Editing a nanobody against an arachnid Ig-like domain

The target is an Ig-like domain-containing protein from Arachnida.

Target sequence: MRMHALLVPALRLAKLDVSSAVIRGEPAWLNCSYTLEGDELYSVKWYKNNVEFYRFLPTDRPPGQKYDLQGVYVDLDQSVEGYVYLKRTDLNTEGVYRCEVSAEAPSFQTVREEKEVRVYGKSL

Starting nanobody, numbered sequentially along its chain: DVQLVESGGGLVQPGGSLRLSCAASGRTFSTRTMGWFRQAPGKEREFVVAINRRGETGDAVSLEGRFTISRDNAKNTVYLQINSLRPEDTAVYYCASANLSAGADRIPPKFADYWGQGTLVTVSS

A model of the two together, with the target as the first chain:
């Protein structure tokens, strides 16, 4: 008799989300929700058009880091784990955003999702 | 339900020190990320410092290490030690609780699901 695989912890990506509207010149946020299912978190990383701009490594001190990228203006004081706060946006903010979550033991899995983000001009 | 009750606010002189306490009710204190925020008159509430369940801490860079957080899981209490007080530290100080991973060192306001009522700190010049 073999036990079901459902008893084995496994990393799952639950949701990739963004501010309801990304309006030129205003702040916005990105959120990558995941369920560890008993895994230890290794990293969460964010990319725009395949260029990494943010990582969270729980073993680093400080755990959050950002990298300069035109249109992506991360506020590290307001960012943690898979949640990234952008202190302002512009037309270069538009692009394909991907979050990548990696676990260490026991699964060592990496999961990812992506979403196109559009930027709207100030109107009305 | 979790309730957070701050105490220890008051009037202090510049250069002085003050210790704030936050008593938490509820069974899950030891697994939560706890933190302090403050709101000065006419300003937005801002992050001050946080401590995760592993005891690791992070603070807002502008505070120059004058704010130290600690926790006592046996007493379900979080402390904020404020040293070298300045008039600009005058604010209402809020305790907050969030369900974040063990590696988190700060609390974005959106993730604080429980807040205390606040305790006023006044630094008179």
């Amino acid at each position: 008799m073999r036990m079901h695989a459902l008893l084995v912890p496994a990393l799952r990506l639950a949701k990739l989300d963004v501010s309801s509207a990304v309006i030129r010149g205003e702040p916005a946020w990105l959120n990558c929700s995941y369920t560890l299912e008993g895994d230890e978190l290794y990293s969460v990383k964010w990319y725009k058009n395949n260029v990494e701009f943010y990582r969270f490594l729980p073993t680093d001190r400080p755990p959050g880091q950002k990298y300069d990228l035109q249109g992506v203006y991360v506020d590290l004081d307001q960012s943690v784990e898979g949640y990234v706060y952008l202190k302002r946006t512009d037309l270069n903010t538009e692009g394909v955003y991907r979050c990548e979550v990696s676990a260490e033991a026991p699964s060592f899995q990496t999961v990812r999702e992506e979403k196109e983000v559009r930027v709207y001009g100030k109107s009305l | 339900d979790v309730q957070l009750v701050e105490s220890g606010g008051g009037l202090v002189q510049p250069g002085g020190s003050l210790r704030l306490s936050c008593a938490a009710s509820g069974r899950t204190f030891s697994t939560r990320t706890m933190g302090w925020f403050r709101q000065a008159p006419g300003k937005e509430r801002e992050f001050v410092v946080a401590i995760n369940r592993r005891g690791e801490t992070g603070d807002a860079v502008s505070l120059e290490g004058r704010f130290t957080i600690s926790r006592d899981n046996a007493k379900n209490t979080v402390y904020l030690q404020i040293n070298s007080l300045r008039p600009e530290d005058t604010a209402v100080y809020y305790c907050a609780s969030a369900n974040l991973s063990a590696g988190a060192d700060r609390i974005p306001p959106k993730f604080a699901d429980y807040w205390g009522q606040g305790t006023l700190v006044t630094v008179s010049s």

All structures and changes in binding here are computed predictions, and none has been checked by measurement.

What does A102K+F111I do in the binder's CDR3 loop? A102 has no steady contact, while F111 rests against target Y83. The mutant is predicted to bind more tightly and becomes the current lead. I111 still meets Y83 and K102 finds no steady partner, so the contacts do not explain the gain.

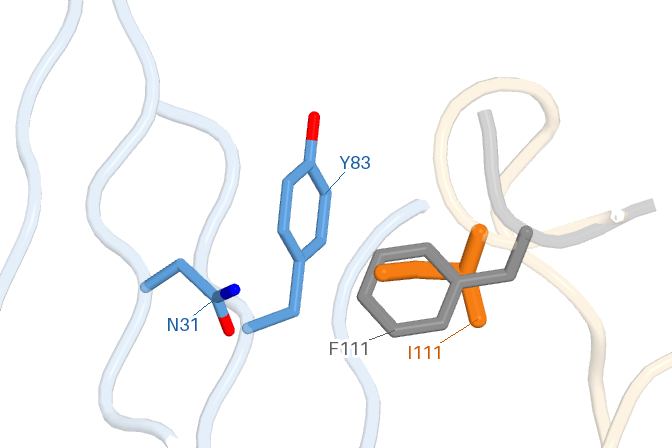
F111I near target N31 and Y83, with the old side chain gray, the new one orange and target residues blue. Dashes in these pictures mark polar contacts in a single prediction; some don't hold up in repeat predictions, and the text doesn't count them.

How does D105G+I111V fare? In CDR3, D105 lies against target P63 and I111 against Y83. The pair is computed to be strongly unfavorable. V111 keeps its contact, but G105 has none, and the pose shifts, breaking the salt bridge from binder E56 to target R61. Glycine's flexibility may unsettle the loop.

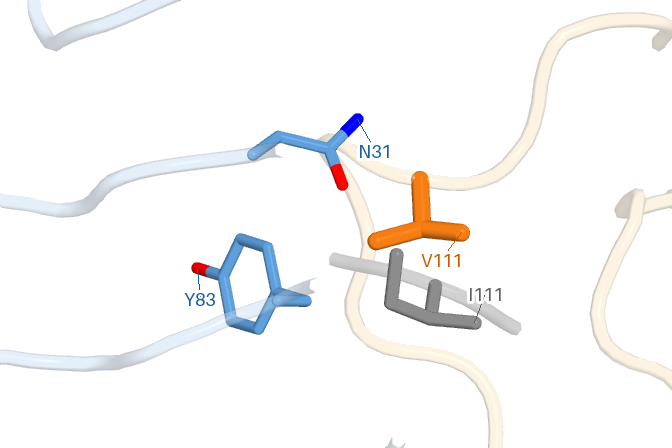
I111V beside target N31 and Y83.

What about L100F+I111T? L100, also in CDR3, nestles against target V80 and E81, and I111 touches Y83. These edits are expected to reduce affinity sharply. Both new residues keep those partners, but binder G103 loses its backbone hydrogen bond to target R61. The ring may fit poorly, or polar threonine may suit Y83 less well.

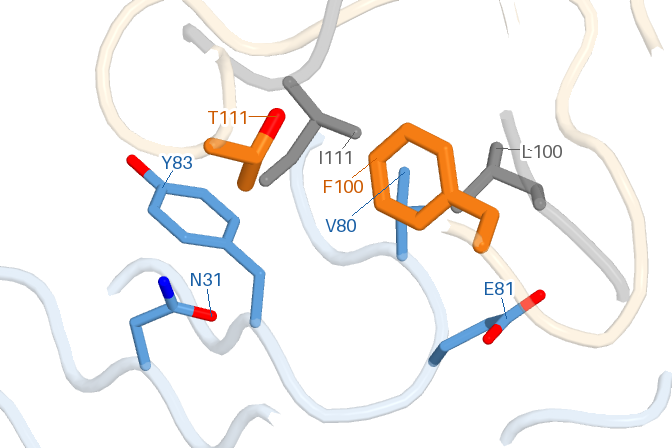
L100F+I111T with target V80, E81 and Y83.

What follows from E56W+D105R? E56, in CDR2, pairs with target R61, and D105 touches P63. The change is predicted to be very damaging. Neither replacement makes steady contact, and binder R106 loses its hold on target D77 and V80. Removing acids and adding a positive charge near target R61 may be to blame.

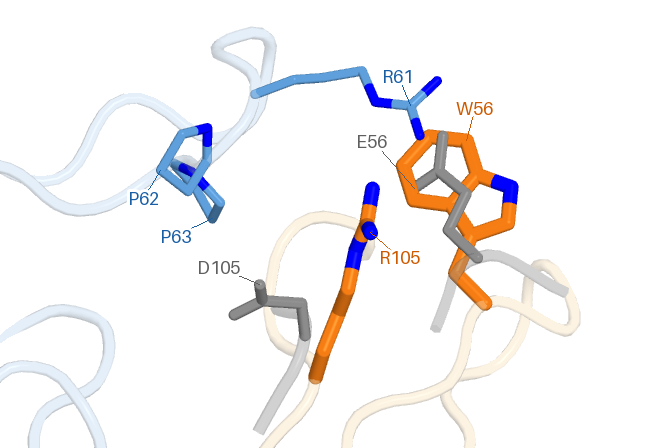
E56W+D105R near target R61, P62 and P63.

How does K110Y+I111M compare with the current lead? In CDR3, K110 lies along target W29 and Y83, and I111 shares Y83. Weaker binding is predicted. M111 keeps its contact, but Y110 leaves W29 and only grazes Y83. Lysine's flexible carbon chain may lie across these rings more easily, though methionine could also contribute.

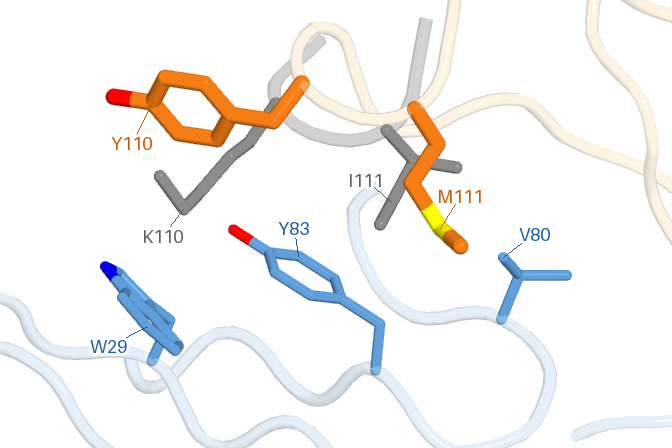
K110Y+I111M with target W29, V80 and Y83.

What happens with L100R+R106H? L100 covers target V80 and E81, while R106, in CDR3, touches V80 and forms a salt bridge with D77. The mutant is computed to be highly unfavorable. It cannot be placed reliably, so its contacts are unknown. Shorter, mostly neutral histidine would probably lose the bridge, and arginine brings charge beside nonpolar V80.

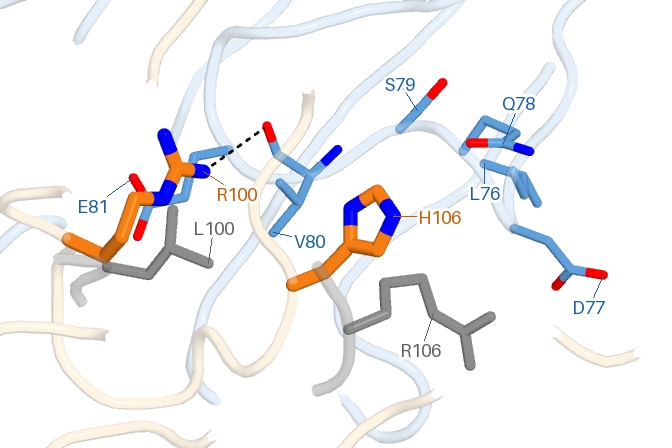
L100R+R106H by the target stretch from L76 to E81.

What is the effect of E56Q+K110F? E56 bridges to target R61, and K110 contacts W29 and Y83. The pair is predicted to be tolerated, with little change, and the current lead stays. F110 touches only Y83, while both Q56 and binder G103 lose hold of target R61. These links may be dispensable, unless the edits offset each other.

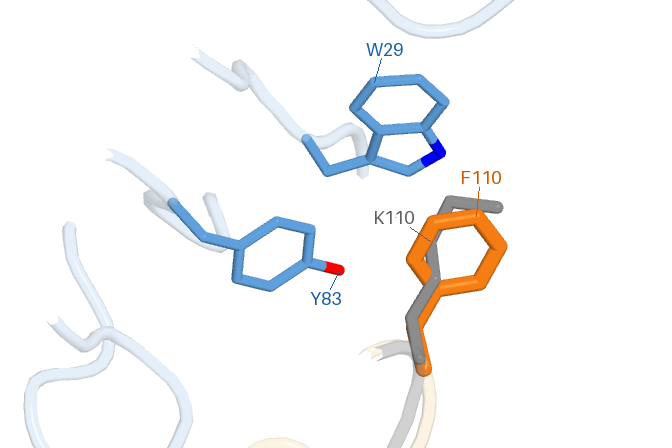
K110F beside target W29 and Y83.

Where does N52S+L100Y take the design? N52, in CDR2, has no steady contact, and L100 meets target V80 and E81. The mutant is predicted to bind far more weakly, and no dependable pose emerges. Tyrosine may crowd the leucine site, although N52 could matter for loop shape.

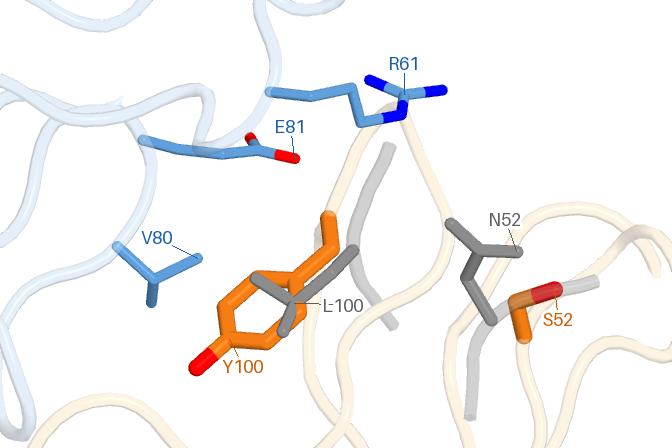
N52S+L100Y with target R61, V80 and E81.

What does R106N+I111M do? R106 holds target D77 and V80, and I111 touches Y83. The combination is predicted to be very harmful, leaving the pose uncertain. M111 appeared earlier with a smaller loss, so suspicion falls on asparagine, which lacks arginine's reach and charge.

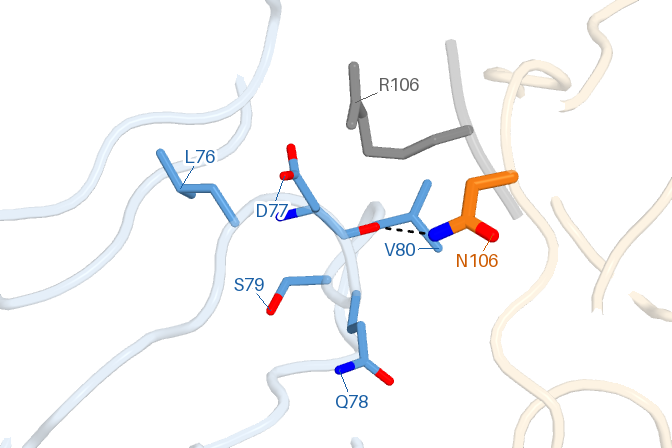
R106N by target residues L76 to V80.

How about D59Y+P109V? D59, in CDR2, makes no steady contact, and P109, in CDR3, only brushes target Q78. The edits are expected to enhance affinity, and both enter the current lead. V109 forms a backbone hydrogen bond to Q78, while Y59 grazes target D77 and binder framework residue V61 settles against it. Replacing proline frees a backbone NH, and removing an acid near D77 may ease repulsion; either could help.

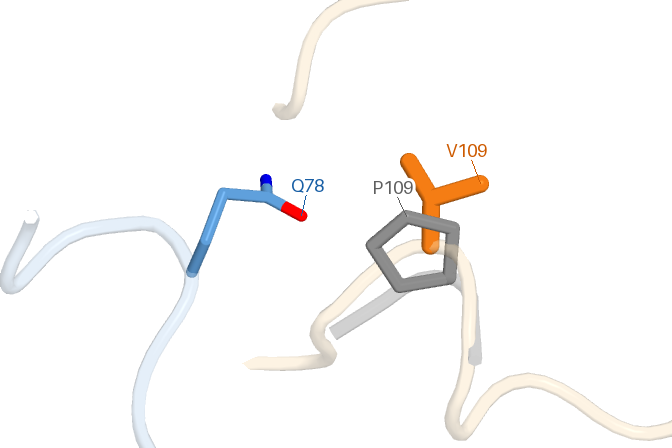
P109V next to target Q78.

What does D105S do alone? D105 sits against target P63. This single edit is computed to be strongly unfavorable. S105 makes no steady contact, binder V61 leaves target D77, and binder E56 no longer rests against target R61. Aspartate may help hold the loop in position, which would also fit the glycine and arginine results.

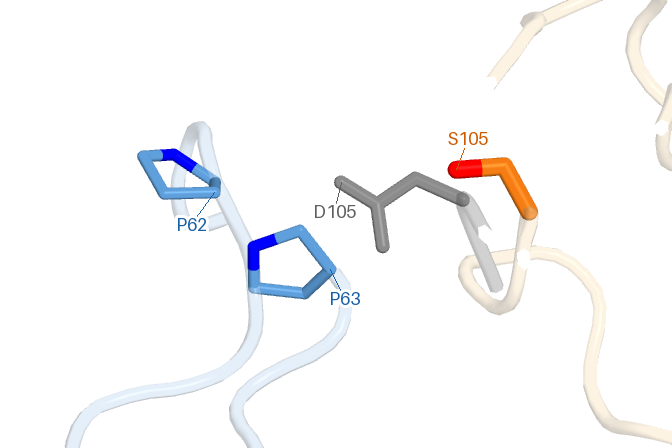
D105S near target P62 and P63.

What comes of R106N+P108H? R106 engages target D77 and V80, and P108, in CDR3, sits among Q78, S79, V80 and Y83. A large drop in affinity is expected, and the binder has no trustworthy placement. The salt bridge is presumably gone, and histidine may fit poorly where compact proline sat.

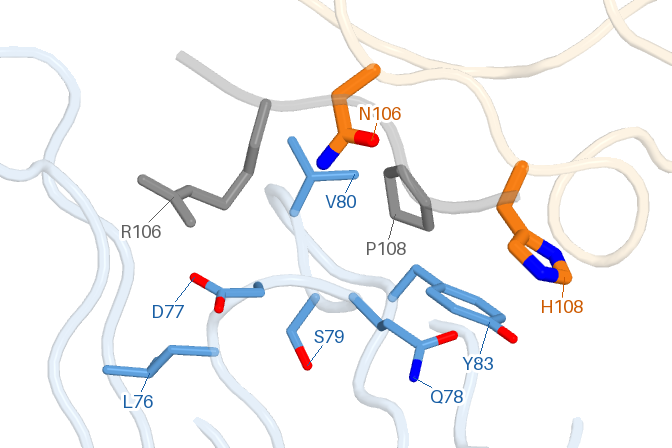
P108H+R106N with target L76 to V80 and Y83.

What about S101G? In CDR3, S101 hydrogen bonds to target E81 through both backbone and side chain. The edit is predicted to be advantageous and joins the current lead. G101 keeps the backbone bond, and binder R54 no longer sits near the like-charged target R61. Glycine may let the loop settle more comfortably, outweighing the lost hydroxyl.

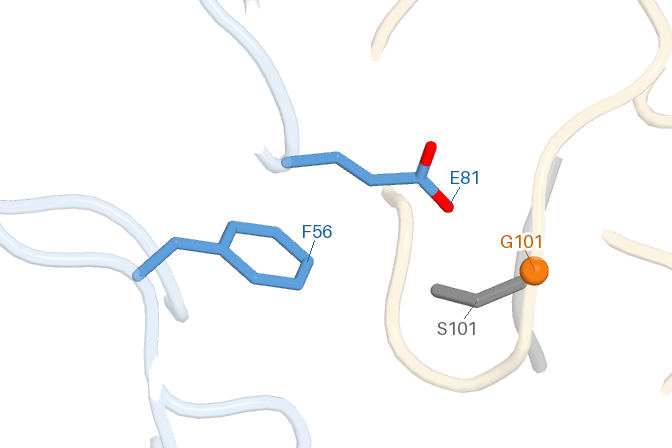
S101G beside target F56 and E81.

How does L100E+G101R fare? L100 contacts target V80 and E81, and G101 bonds to E81 through its backbone. The mutant is predicted to bind much more weakly, with no reliable pose. Glutamate may be repelled by E81, and arginine may lack room.

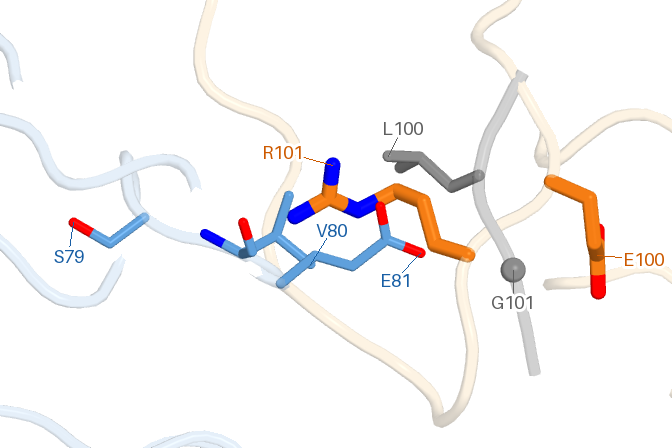
L100E+G101R laid onto the earlier design's pose, near target S79, V80 and E81.

What changes with Y59F+L100I? Y59 lightly touches target D77, and L100 lies against V80 and E81. The pair is predicted to be highly damaging. F59 keeps its light touch, but I100 only skims its partners, and binder R106 loses target V80. Leucine's shape seems to matter, since isoleucine is equally large but branches nearer the backbone.

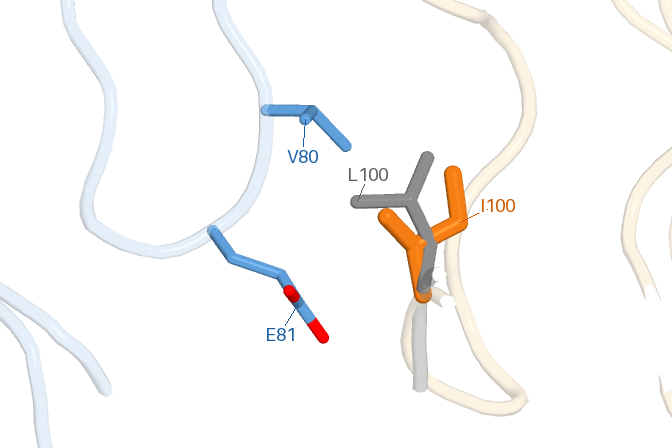
L100I against target V80 and E81.

What does G103Y+I107Q bring? In CDR3, G103 makes a backbone hydrogen bond to target R61, and I107 brushes D77 and Q78. The result is computed to be very unfavorable, and the pose is unresolved. Tyrosine may obstruct a close backbone approach, or glutamine may remove nonpolar support within the loop.

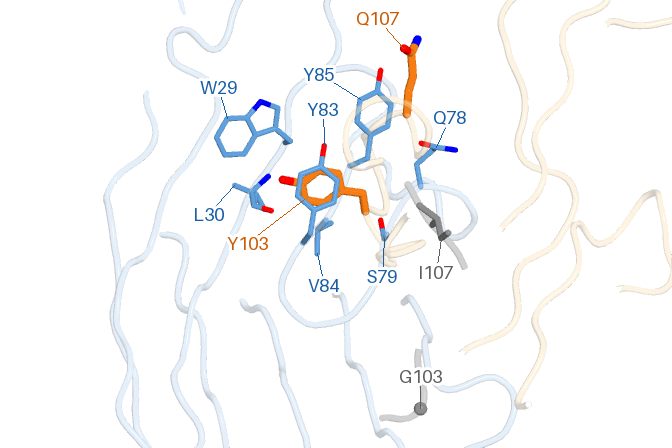
G103Y+I107Q laid onto the earlier design's pose, with target W29, Q78, S79 and Y83.

And G101Y+G103S? The backbones of these glycines bond to target E81 and R61, respectively. The edits are expected to reduce affinity greatly. The pose shifts, with Y101 reaching target Y34 and L36 and S103 turning to E81, while binder E56 loses target R61 and binder V61 loses its bond to D77. The new contacts apparently cannot make up for the old arrangement.

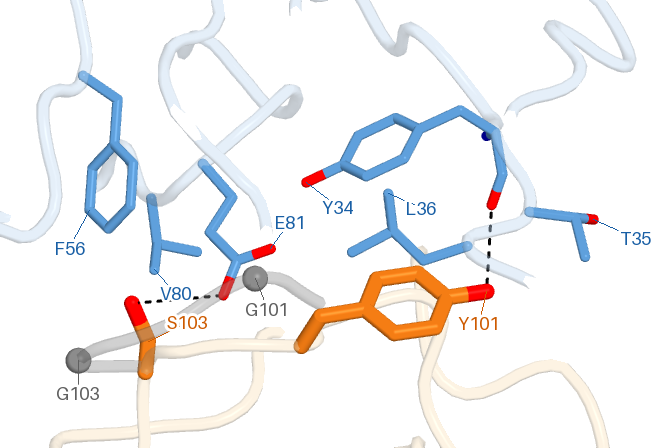
G101Y+G103S with the old binder laid onto the new pose, near target Y34, L36 and E81.

The best design overall carries D59Y+S101G+A102K+P109V+F111I. It is predicted to bind far more tightly than the start, with a confidently modelled interface in which binder K102 now forms a salt bridge with target E40.

Final sequence: DVQLVESGGGLVQPGGSLRLSCAASGRTFSTRTMGWFRQAPGKEREFVVAINRRGETGYAVSLEGRFTISRDNAKNTVYLQINSLRPEDTAVYYCASANLGKGADRIPVKIADYWGQGTLVTVSS

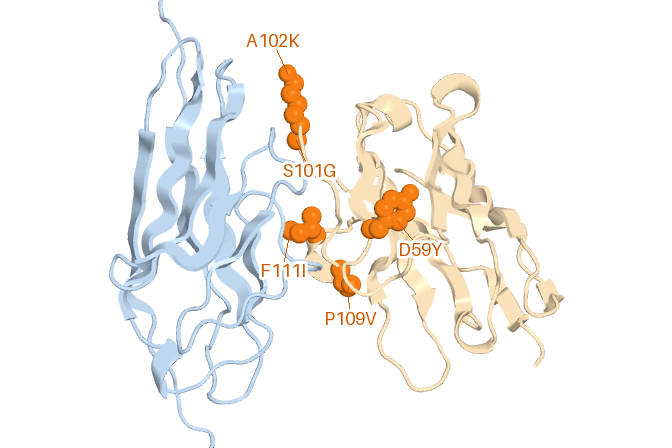
The final complex, with the target pale blue, the binder pale orange and side chains that differ from the start as orange spheres.

The predictions favor a binder that grips the target's D77 to E81 loop and nearby Y83, mainly through CDR3. They favor leucine at binder position 100 against V80 and E81, arginine at 106 for D77, compact proline at 108, and aspartate at 105 beside P63. Glycines at 101 and 103 and valine at 109 supply backbone hydrogen bonds. Lysine at 110 and isoleucine at 111 suit the aromatic patch of W29 and Y83, while the salt bridge from binder E56 looks more negotiable.

The predictions argue against replacing binder L100, D105 or R106, and against bulky side chains at 101 and 103. Among those positions, only 105 is isolated by a single unfavorable edit, so the other warnings rest on paired edits.